An arginine on a helix of the target stands out at this site, with a cluster of binder side chains gathered around it. The target is HPr, a bacterial phosphocarrier protein, and the binder is a nanobody, numbered sequentially along its chain rather than by an antibody scheme. All structures and binding effects here come from computation, not measurement.

The HPr sequence: MPEIIDSKHPEAVVTIRNRKGLHARASAQFVKCAERFKANVTVTRDGVSVGGTSIMGLMMLAAGPGVTLHMSAQGAEGPEAIEALVALVEAGFGEDMCEEI

The starting nanobody: QVQLVETGGGLVQPGGSLRLSCTASGFTVYDYDMNWVRQAPGKGLEWLSLIIEGSSDTSYADSVKGRFTISRDNAKNTLYLQMNSLQPDDTAVYFCARDSDDDEFIGSLEGLHWGQGTQVTVSS

The predicted pose of the binder on its target:
């Protein structure tokens, strides 16, 4: 289940649900979503942080199904960006999902 | 049985252009996300471009956006990379790569099916 921890400091923890994880297509969709908002998105896995608008950075996290990611956003539309990105990740980027997650 | 063969590399002067080809066998290019990736001497892999299965949707790394164009010819089962305005730091081995099957996923460039690569050298 996604968790939005604090609206004053927009952030959430999400779990990858699609079979292919943050592969190139999913990473491109993430970036496209993040770029809609006036916010600087940061994605962190196991203490490694990348920019939410870097396709290569997102792919380098090697986030497969079942992996948890921390997302944060700073800026005028930070809460909106986090809400949209949570929805995108929970929808499995519109791809086949692992049903056991 | 899955095979990818890149051709079209070579020596080109700065500012020049090349078109790389990637001919696929054992699968239909249209049915998979297809990628171009490069590796410069002594450096790691750099993802360049994606064309999405079943569509004409594409994405590019910032380093090549506006200069490189990915496309495919489904009748020839071939993926292309048009490279314009080449500079010396574009010197690398260029690979095409097919997205992985759903049976096993790593979420990284290492999990793709790779061709053998074609050398591009940009030098005066």
């Amino acid at each position: 289940m996604p968790e939005i921890i604090d609206s004053k400091h927009p952030e959430a923890v999400v779990t990858i649900r699609n079979r292919k994880g943050l592969h190139a297509r999913a990473s491109a969709q993430f970036v496209k979503c993040a770029e809609r908002f006036k916010a600087n998105v940061t994605v962190t896995r196991d203490g490694v942080s990348v920019g939410g608008t870097s396709i290569m950075g997102l792919m380098m996290l090697a986030a497969g199904p079942g992996v948890t990611l921390h997302m944060s956003a700073q800026g005028a539309e930070g809460p909106e960006a986090i809400e949209a990105l949570v929805a995108l990740v929970e929808a499995g980027f519109g791809e086949d999902m692992c049903e056991e997650i | 049985q899955v095979q990818l063969v890149e051709t079209g590399g070579g020596l080109v002067q700065p500012g020049g252009s090349l078109r790389l080809s990637c001919t696929a066998s054992g699968f239909t290019v249209y049915d998979y996300d297809m990628n171009w990736v490069r590796q410069a001497p002594g450096k790691g892999l750099e993802w360049l471009s994606l064309i999405i299965e079943g569509s004409s949707d594409t994405s590019y790394a910032d380093s090549v956006k506006g200069r490189f164009t990915i496309s495919r010819d489904n009748a020839k089962n071939t993926l292309y990379l048009q490279m314009n305005s080449l500079q010396p730091d574009d010197t690398a081995v260029y690979f095409c790569a097919r997205d992985s099957d759903d049976d096993e996923f790593i979420g990284s460039l290492e999990g793709l099916h790779w061709g053998q690569g074609t050398q591009v050298t940009v030098s005066s």

That arginine is HPr Arg25. The nanobody's Asp33 (CDR1) and Glu53 (CDR2) form salt bridges with it, while Leu50 and Ile52 lie against it. From CDR3, Asp99 pairs with HPr Lys20 and hydrogen-bonds to HPr His23, and Leu109 rests on HPr Met56 and Met59. Framework Trp47 covers HPr Ile55 and Met56. Each step mutates the incumbent, the best nanobody so far.

## Step 1: Asp102Glu

Grafting Asp102Glu onto the starting nanobody improves its predicted grip. This CDR3 acid stays peripheral, grazing HPr Lys20 instead of Arg19. The benefit probably lies nearby: the nanobody's Phe105 gains a backbone hydrogen bond with HPr Arg19 and settles against the target's Ala62 and Ala63, although Asp99 loses its bond to HPr His23. This variant becomes the incumbent.

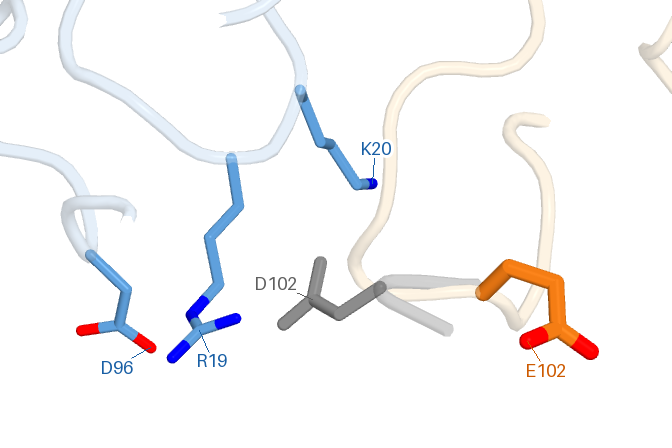
Asp102Glu, with the old side chain gray, the new one orange, and HPr Arg19, Lys20 and Asp96 blue. In every panel, a dashed line is a polar contact in that particular model; a bond that most other predictions lack is treated as absent in the text.

## Step 2: Asp33Glu and Glu53Tyr

The short version for Asp33Glu with Glu53Tyr: much worse predicted binding. Both original acids form salt bridges with HPr Arg25, and the variant cannot be placed reliably on the target. Lengthening one acid while removing the other may spoil the arginine's surroundings.

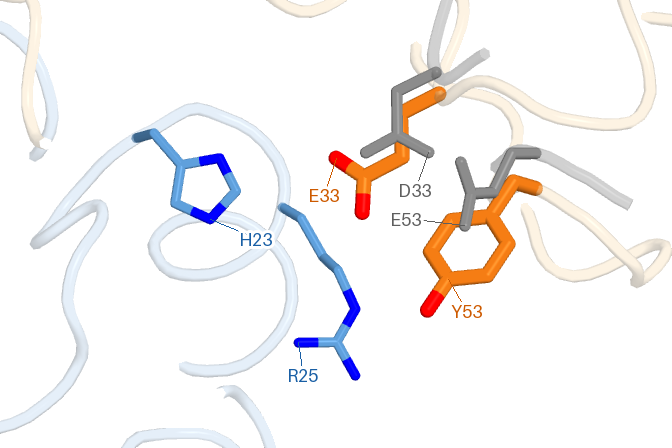
Asp33Glu and Glu53Tyr, with HPr His23 and Arg25.

## Step 3: Ile52Thr and Leu109Glu

As a variant of the incumbent, Ile52Thr with Leu109Glu is predicted to be a far weaker binder. The isoleucine lies against HPr Arg25 and the leucine against HPr Met59; their replacements yield no convincing complex. A carboxylate is plausibly a poor neighbour for methionine, but the smaller threonine may cost something too.

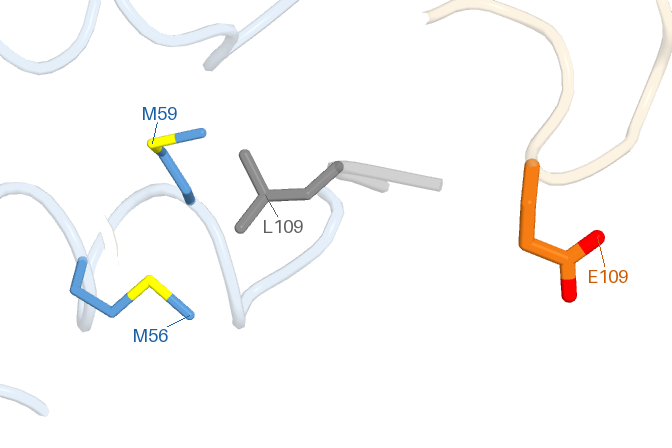
Leu109Glu laid onto the incumbent's pose, beside HPr Met56 and Met59.

## Step 4: Glu104Tyr and Leu109His

Putting Glu104Tyr and Leu109His into CDR3 greatly loosens the modelled grip. No dependable binding geometry emerges. Since the glutamate only brushes HPr Arg19 and Lys20, suspicion falls more on the polar histidine replacing leucine against HPr Met59.

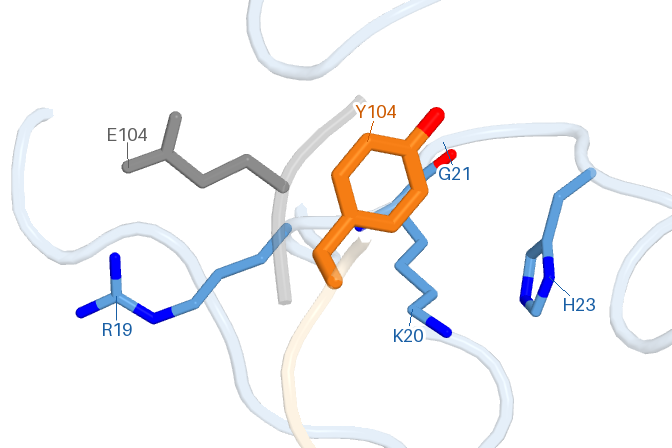
Glu104Tyr laid onto the incumbent's pose, near HPr Arg19, Lys20 and His23.

## Step 5: Ile52Tyr and Phe105Tyr

For Ile52Tyr with Phe105Tyr, the prediction is worse binding. Tyr52 still leans on HPr Arg25. However, where Phe105 spreads over the target's Lys20 and its loop from Ala62 to Pro65, Tyr105 keeps only the lysine and loses the backbone bond to HPr Arg19. Trp47 also leaves HPr Met59, though Asp99 regains HPr His23. Either mutation could drive this rearrangement.

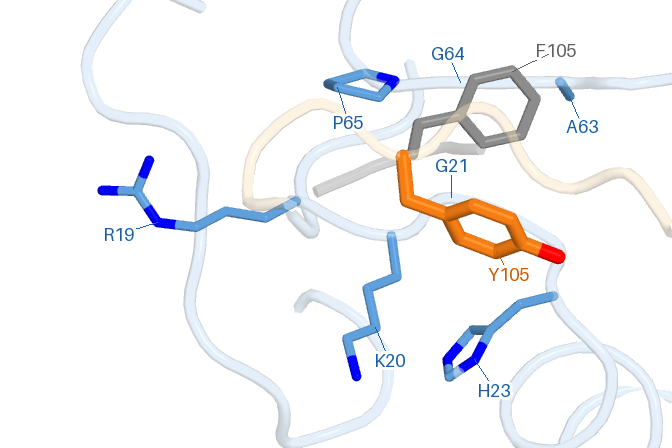
Phe105Tyr, with HPr Arg19, Lys20 and Ala63 to Pro65.

## Step 6: Glu53Trp

The Glu53Trp variant is computed to bind about as well as the incumbent. The salt bridge to HPr Arg25 disappears, and the tryptophan hardly reaches the arginine. This CDR2 charge therefore looks dispensable, perhaps because the nanobody's Asp33 still supplies one. The mutation is not kept.

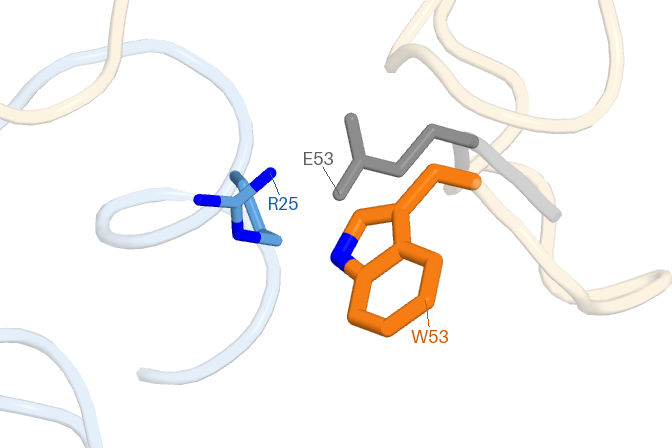
Glu53Trp beside HPr Arg25.

## Step 7: Asp33Gly and Ser59Tyr

Grafting Asp33Gly and Ser59Tyr onto the incumbent sharply weakens its predicted hold. Glycine gives up the salt bridge to HPr Arg25, and in CDR2 the tyrosine trades a hydrogen bond to HPr Lys32 for packing on that lysine and HPr Ala28. Asp99 also loses its bridge to HPr Lys20. The missing charge pairs seem the likeliest cause.

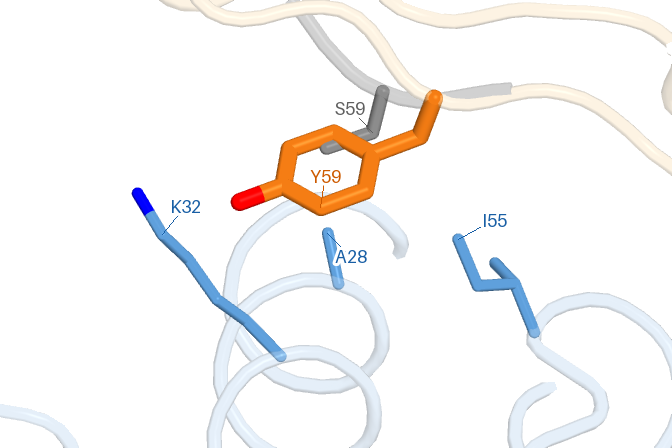
Ser59Tyr, with HPr Ala28, Lys32 and Ile55.

## Step 8: Glu53Ser and Ser108Ala

The short version for Glu53Ser with Ser108Ala: better expected binding. Ser53 holds HPr Arg25 by a hydrogen bond in place of the salt bridge. In CDR3, where Ser108 has no lasting contact, alanine sets its methyl group against HPr Met59, a sensible nonpolar match. The credit cannot be divided, and both mutations enter the incumbent.

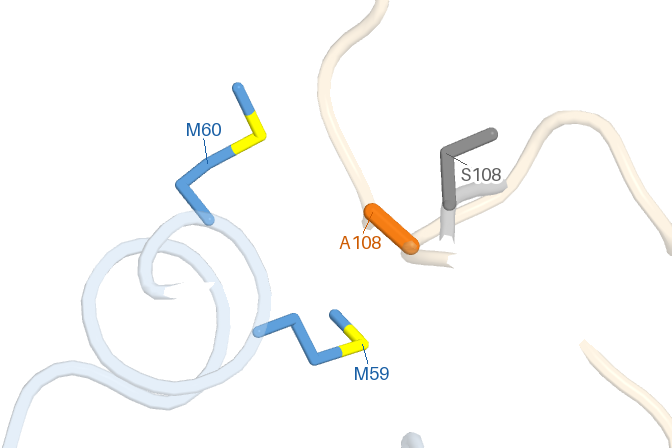
Ser108Ala beside HPr Met59 and Met60.

## Step 9: Asp33Asn and Asn35Asp

With Asp33Asn and Asn35Asp, the nanobody is modelled as a much weaker binder. The swap moves a CDR1 charge from the partner of HPr Arg25 to a position that just skims HPr Ala24, and no trustworthy pose results. Apparently it matters where the acid sits, since the net charge is unchanged.

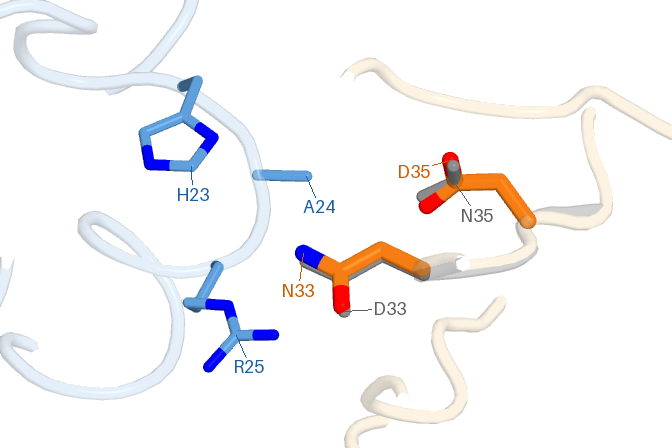
Asp33Asn and Asn35Asp laid onto the incumbent's pose, with HPr His23, Ala24 and Arg25.

## Step 10: Ile52Asp and Ser59Gln

Adding Ile52Asp and Ser59Gln loosens the computed grip severely. Asp52 replaces packing on HPr Arg25 with a salt bridge, but the nanobody's Asp33 and Ser53 lose their bonds to that arginine, so the new acid may simply compete with them. Gln59 lies on HPr Ala28 instead of bonding to HPr Lys32, which also loses its bond to the nanobody's Thr58 backbone.

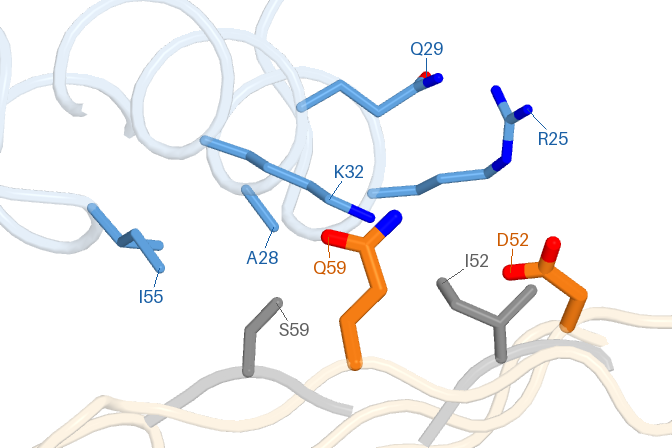
Ser59Gln and Ile52Asp, with HPr Arg25, Ala28 and Lys32.

## Step 11: Val29Phe and Phe105Tyr

For Val29Phe with Phe105Tyr, the prediction is essentially no change. CDR1 position 29 makes no persistent contact with either side chain. Here Tyr105 keeps the backbone bond to HPr Arg19 and most of the ring's packing, missing only HPr Pro65. Tyrosine thus seems tolerable, which points toward Ile52Tyr, or the combination, in step 5. The incumbent stays.

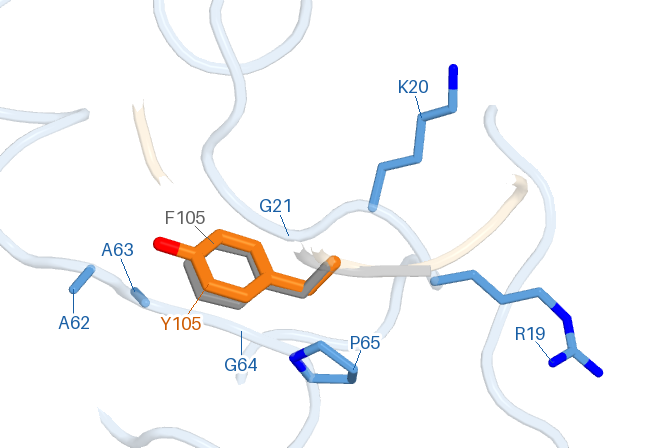
Phe105Tyr, with HPr Arg19, Lys20 and Ala62 to Pro65.

## Step 12: Ser100Trp and Leu109Arg

As a variant of the incumbent, Ser100Trp with Leu109Arg is a weaker predicted binder. In CDR3, Trp100 keeps the backbone bond to HPr Lys20, adds another bond to that residue, and packs against it and HPr His23. Arg109, however, abandons HPr Met56 and Met59, and the pose shifts. Losing the leucine's nonpolar contact probably outweighs whatever the ring offers.

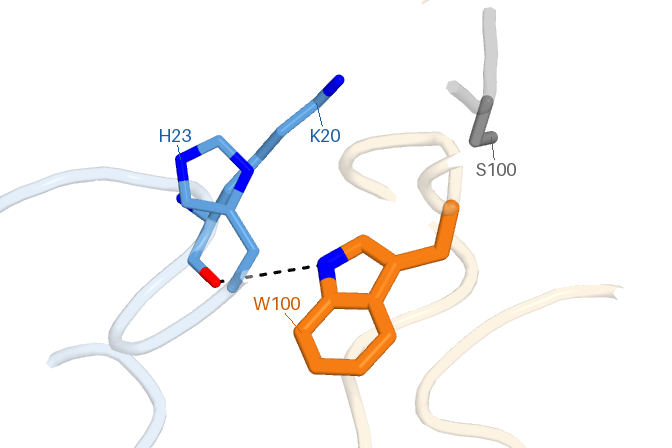
Ser100Trp beside HPr Lys20 and His23.

## Step 13: Phe105Tyr and Leu109Tyr

Grafting Phe105Tyr and Leu109Tyr onto the incumbent leaves its modelled grip about unchanged. Tyr105 retains the backbone bond and much of the loop packing. Tyr109 moves from HPr Met56 and Met59 to Met60, while framework Glu46 picks up HPr Met56. A large, mostly nonpolar ring can apparently still use the methionine patch. Neither mutation is carried forward.

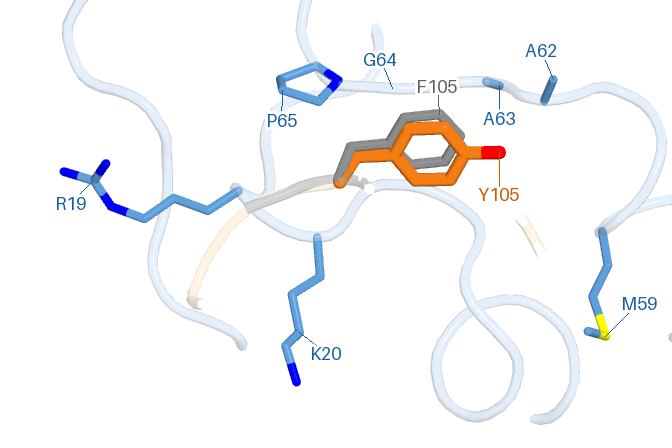
Phe105Tyr, with HPr Arg19, Lys20, Met59 and Ala62 to Pro65.

## Step 14: Asp57Pro

The short version for Asp57Pro: worse predicted binding. This CDR2 aspartate forms a salt bridge with HPr Lys32, whereas proline makes no stable contact. The neighbouring Thr58 loses its backbone bond to the same lysine, so proline may distort the loop as well as remove the charge.

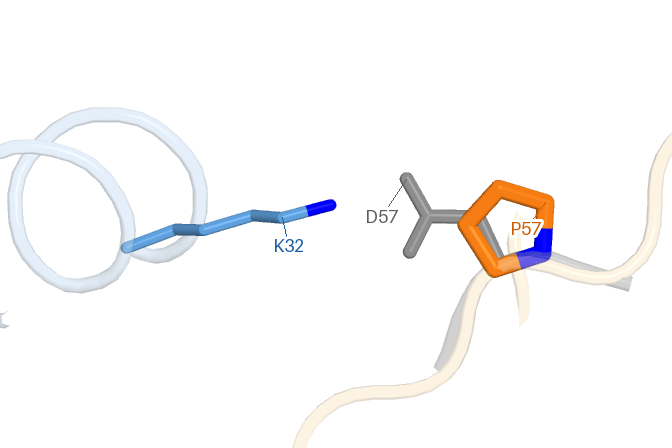
Asp57Pro beside HPr Lys32.

## Step 15: Ser53Tyr and Phe105Glu

The variant carrying Ser53Tyr and Phe105Glu is expected to bind far more weakly. Tyr53 rests on HPr Arg25 without the serine's hydrogen bond, and Glu105 holds none of the phenylalanine's contacts. The nanobody shifts, bringing its Glu102 near the like charge of HPr Asp96. Since position 53 has already tolerated a bulky ring, Phe105Glu is the stronger suspect.

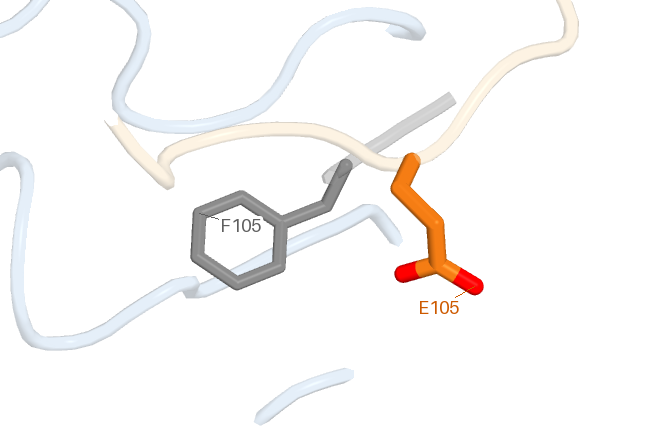
Phe105Glu, with the incumbent laid onto the variant's pose.

## Step 16: Phe105Met

Introducing Phe105Met alone loosens the predicted grip. Methionine merely grazes HPr Arg19, giving up the backbone bond and the packing on the target's Lys20 and Ala62 to Pro65. Ala108 also comes off HPr Met59. Hydrophobicity seems insufficient here, and a flat, rigid ring probably fits these loops better than a flexible chain.

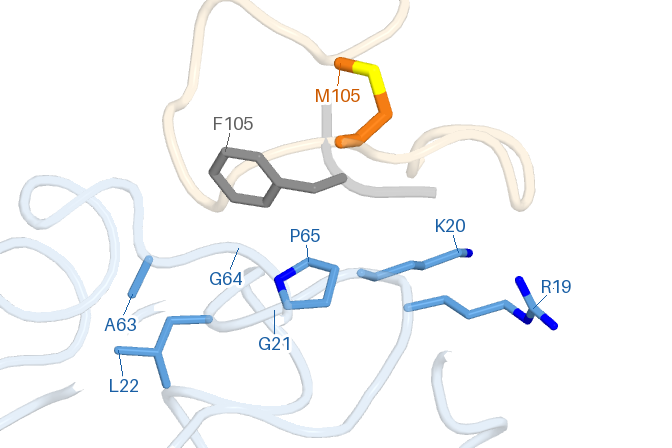
Phe105Met, with HPr Arg19, Lys20 and Ala63 to Pro65.

## Step 17: Thr58Gly

For Thr58Gly, the computed outcome is worse binding. This CDR2 residue's backbone bond to HPr Lys32 disappears, although glycine has the atoms to make it, so added flexibility may be responsible. Ser100 also loses its backbone bond to HPr Lys20, a distant effect the contacts do not explain.

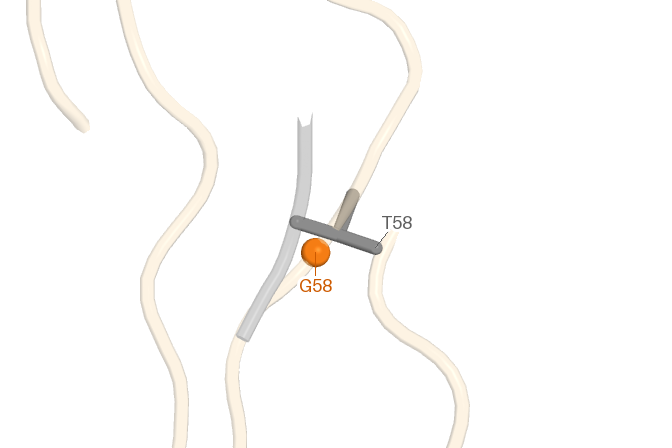
Thr58Gly, with no HPr residue near enough to draw.

## Step 18: Asp57Thr and Asp99Glu

As a variant of the incumbent, Asp57Thr with Asp99Glu is modelled as a weaker binder. Threonine reduces the salt bridge with HPr Lys32 to a glancing touch. Glu99 still pairs with HPr Lys20, but Ser100 loses its bond to that lysine and Asp103 leaves HPr Arg19. The lost charge echoes step 14, though the longer acid may also disturb CDR3.

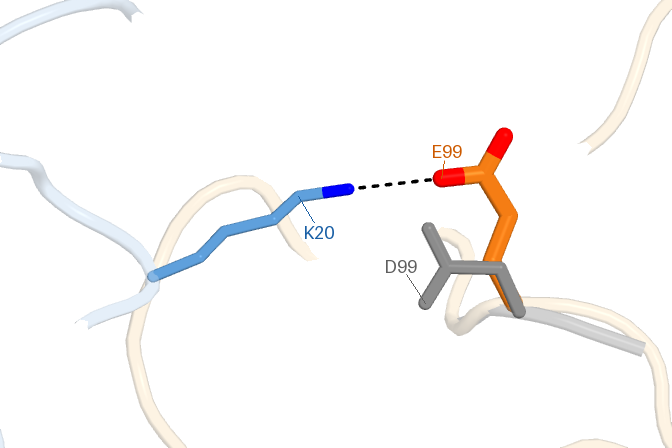
Asp99Glu beside HPr Lys20.

## Step 19: Ser59Val and Ser100Phe

Grafting Ser59Val and Ser100Phe onto the incumbent improves its predicted grip. Val59 exchanges the hydrogen bond to HPr Lys32 for packing on HPr Ala28. Phe100 keeps the backbone bond to HPr Lys20 and lays its ring on that lysine and HPr His23, much as tryptophan does in step 12.

Elsewhere, Leu45 reaches HPr Met56 and Asp99 regains HPr His23, while Thr58 lets go of HPr Lys32 and Lys65 of HPr Glu35. The added packing seems to outweigh the polar losses, though neither mutation is tested alone. Both are kept.

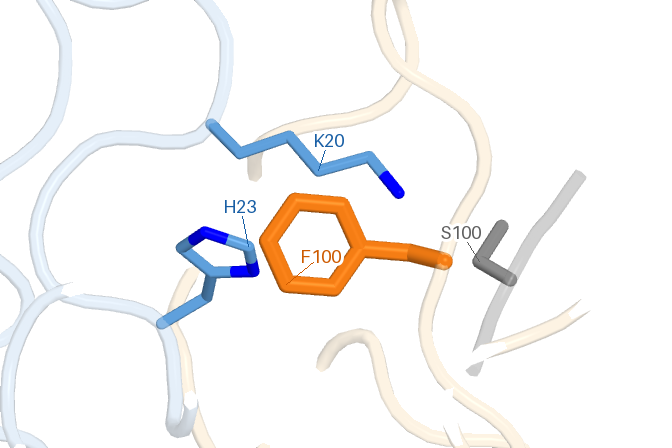
Ser100Phe beside HPr Lys20 and His23.

## The resulting nanobody

The best design of the series carries Glu53Ser, Ser59Val, Ser100Phe, Asp102Glu and Ser108Ala. It is predicted to bind far better than the start, with moderate confidence in the modelled interface.

Its sequence: QVQLVETGGGLVQPGGSLRLSCTASGFTVYDYDMNWVRQAPGKGLEWLSLIISGSSDTVYADSVKGRFTISRDNAKNTLYLQMNSLQPDDTAVYFCARDFDEDEFIGALEGLHWGQGTQVTVSS

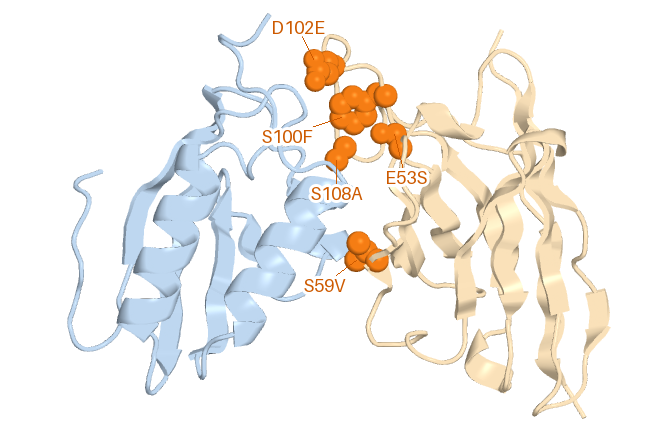
The whole final complex, with HPr pale blue, the nanobody pale orange, and side chains that differ from the start as orange spheres.

## What HPr wants from a binder

The predictions favor precisely placed acids opposite the target's basic residues: Asp33 for HPr Arg25, Asp99 for HPr Lys20 and, at least before the Val59 and Phe100 pair arrives, Asp57 for HPr Lys32. Around the arginine, they favor keeping the nanobody's nonpolar Leu50 and Ile52, while position 53 needs no charge.

They also favor an aromatic ring at binder position 105 against the HPr loop from Ala62 to Pro65, and leucine, or equally tyrosine, at 109 on the target's methionines, alongside the nanobody's Trp47. Alanine at 108, valine at 59 and phenylalanine at 100 add packing, though each is supported only as half of a pair. Glutamate is preferred to aspartate at 102.

The predictions argue against altering the nanobody's Asp33, crowding HPr Arg25 with an acid from position 52, putting a charged residue or histidine at 109, removing the ring at 105, or placing proline at 57 or glycine at 58.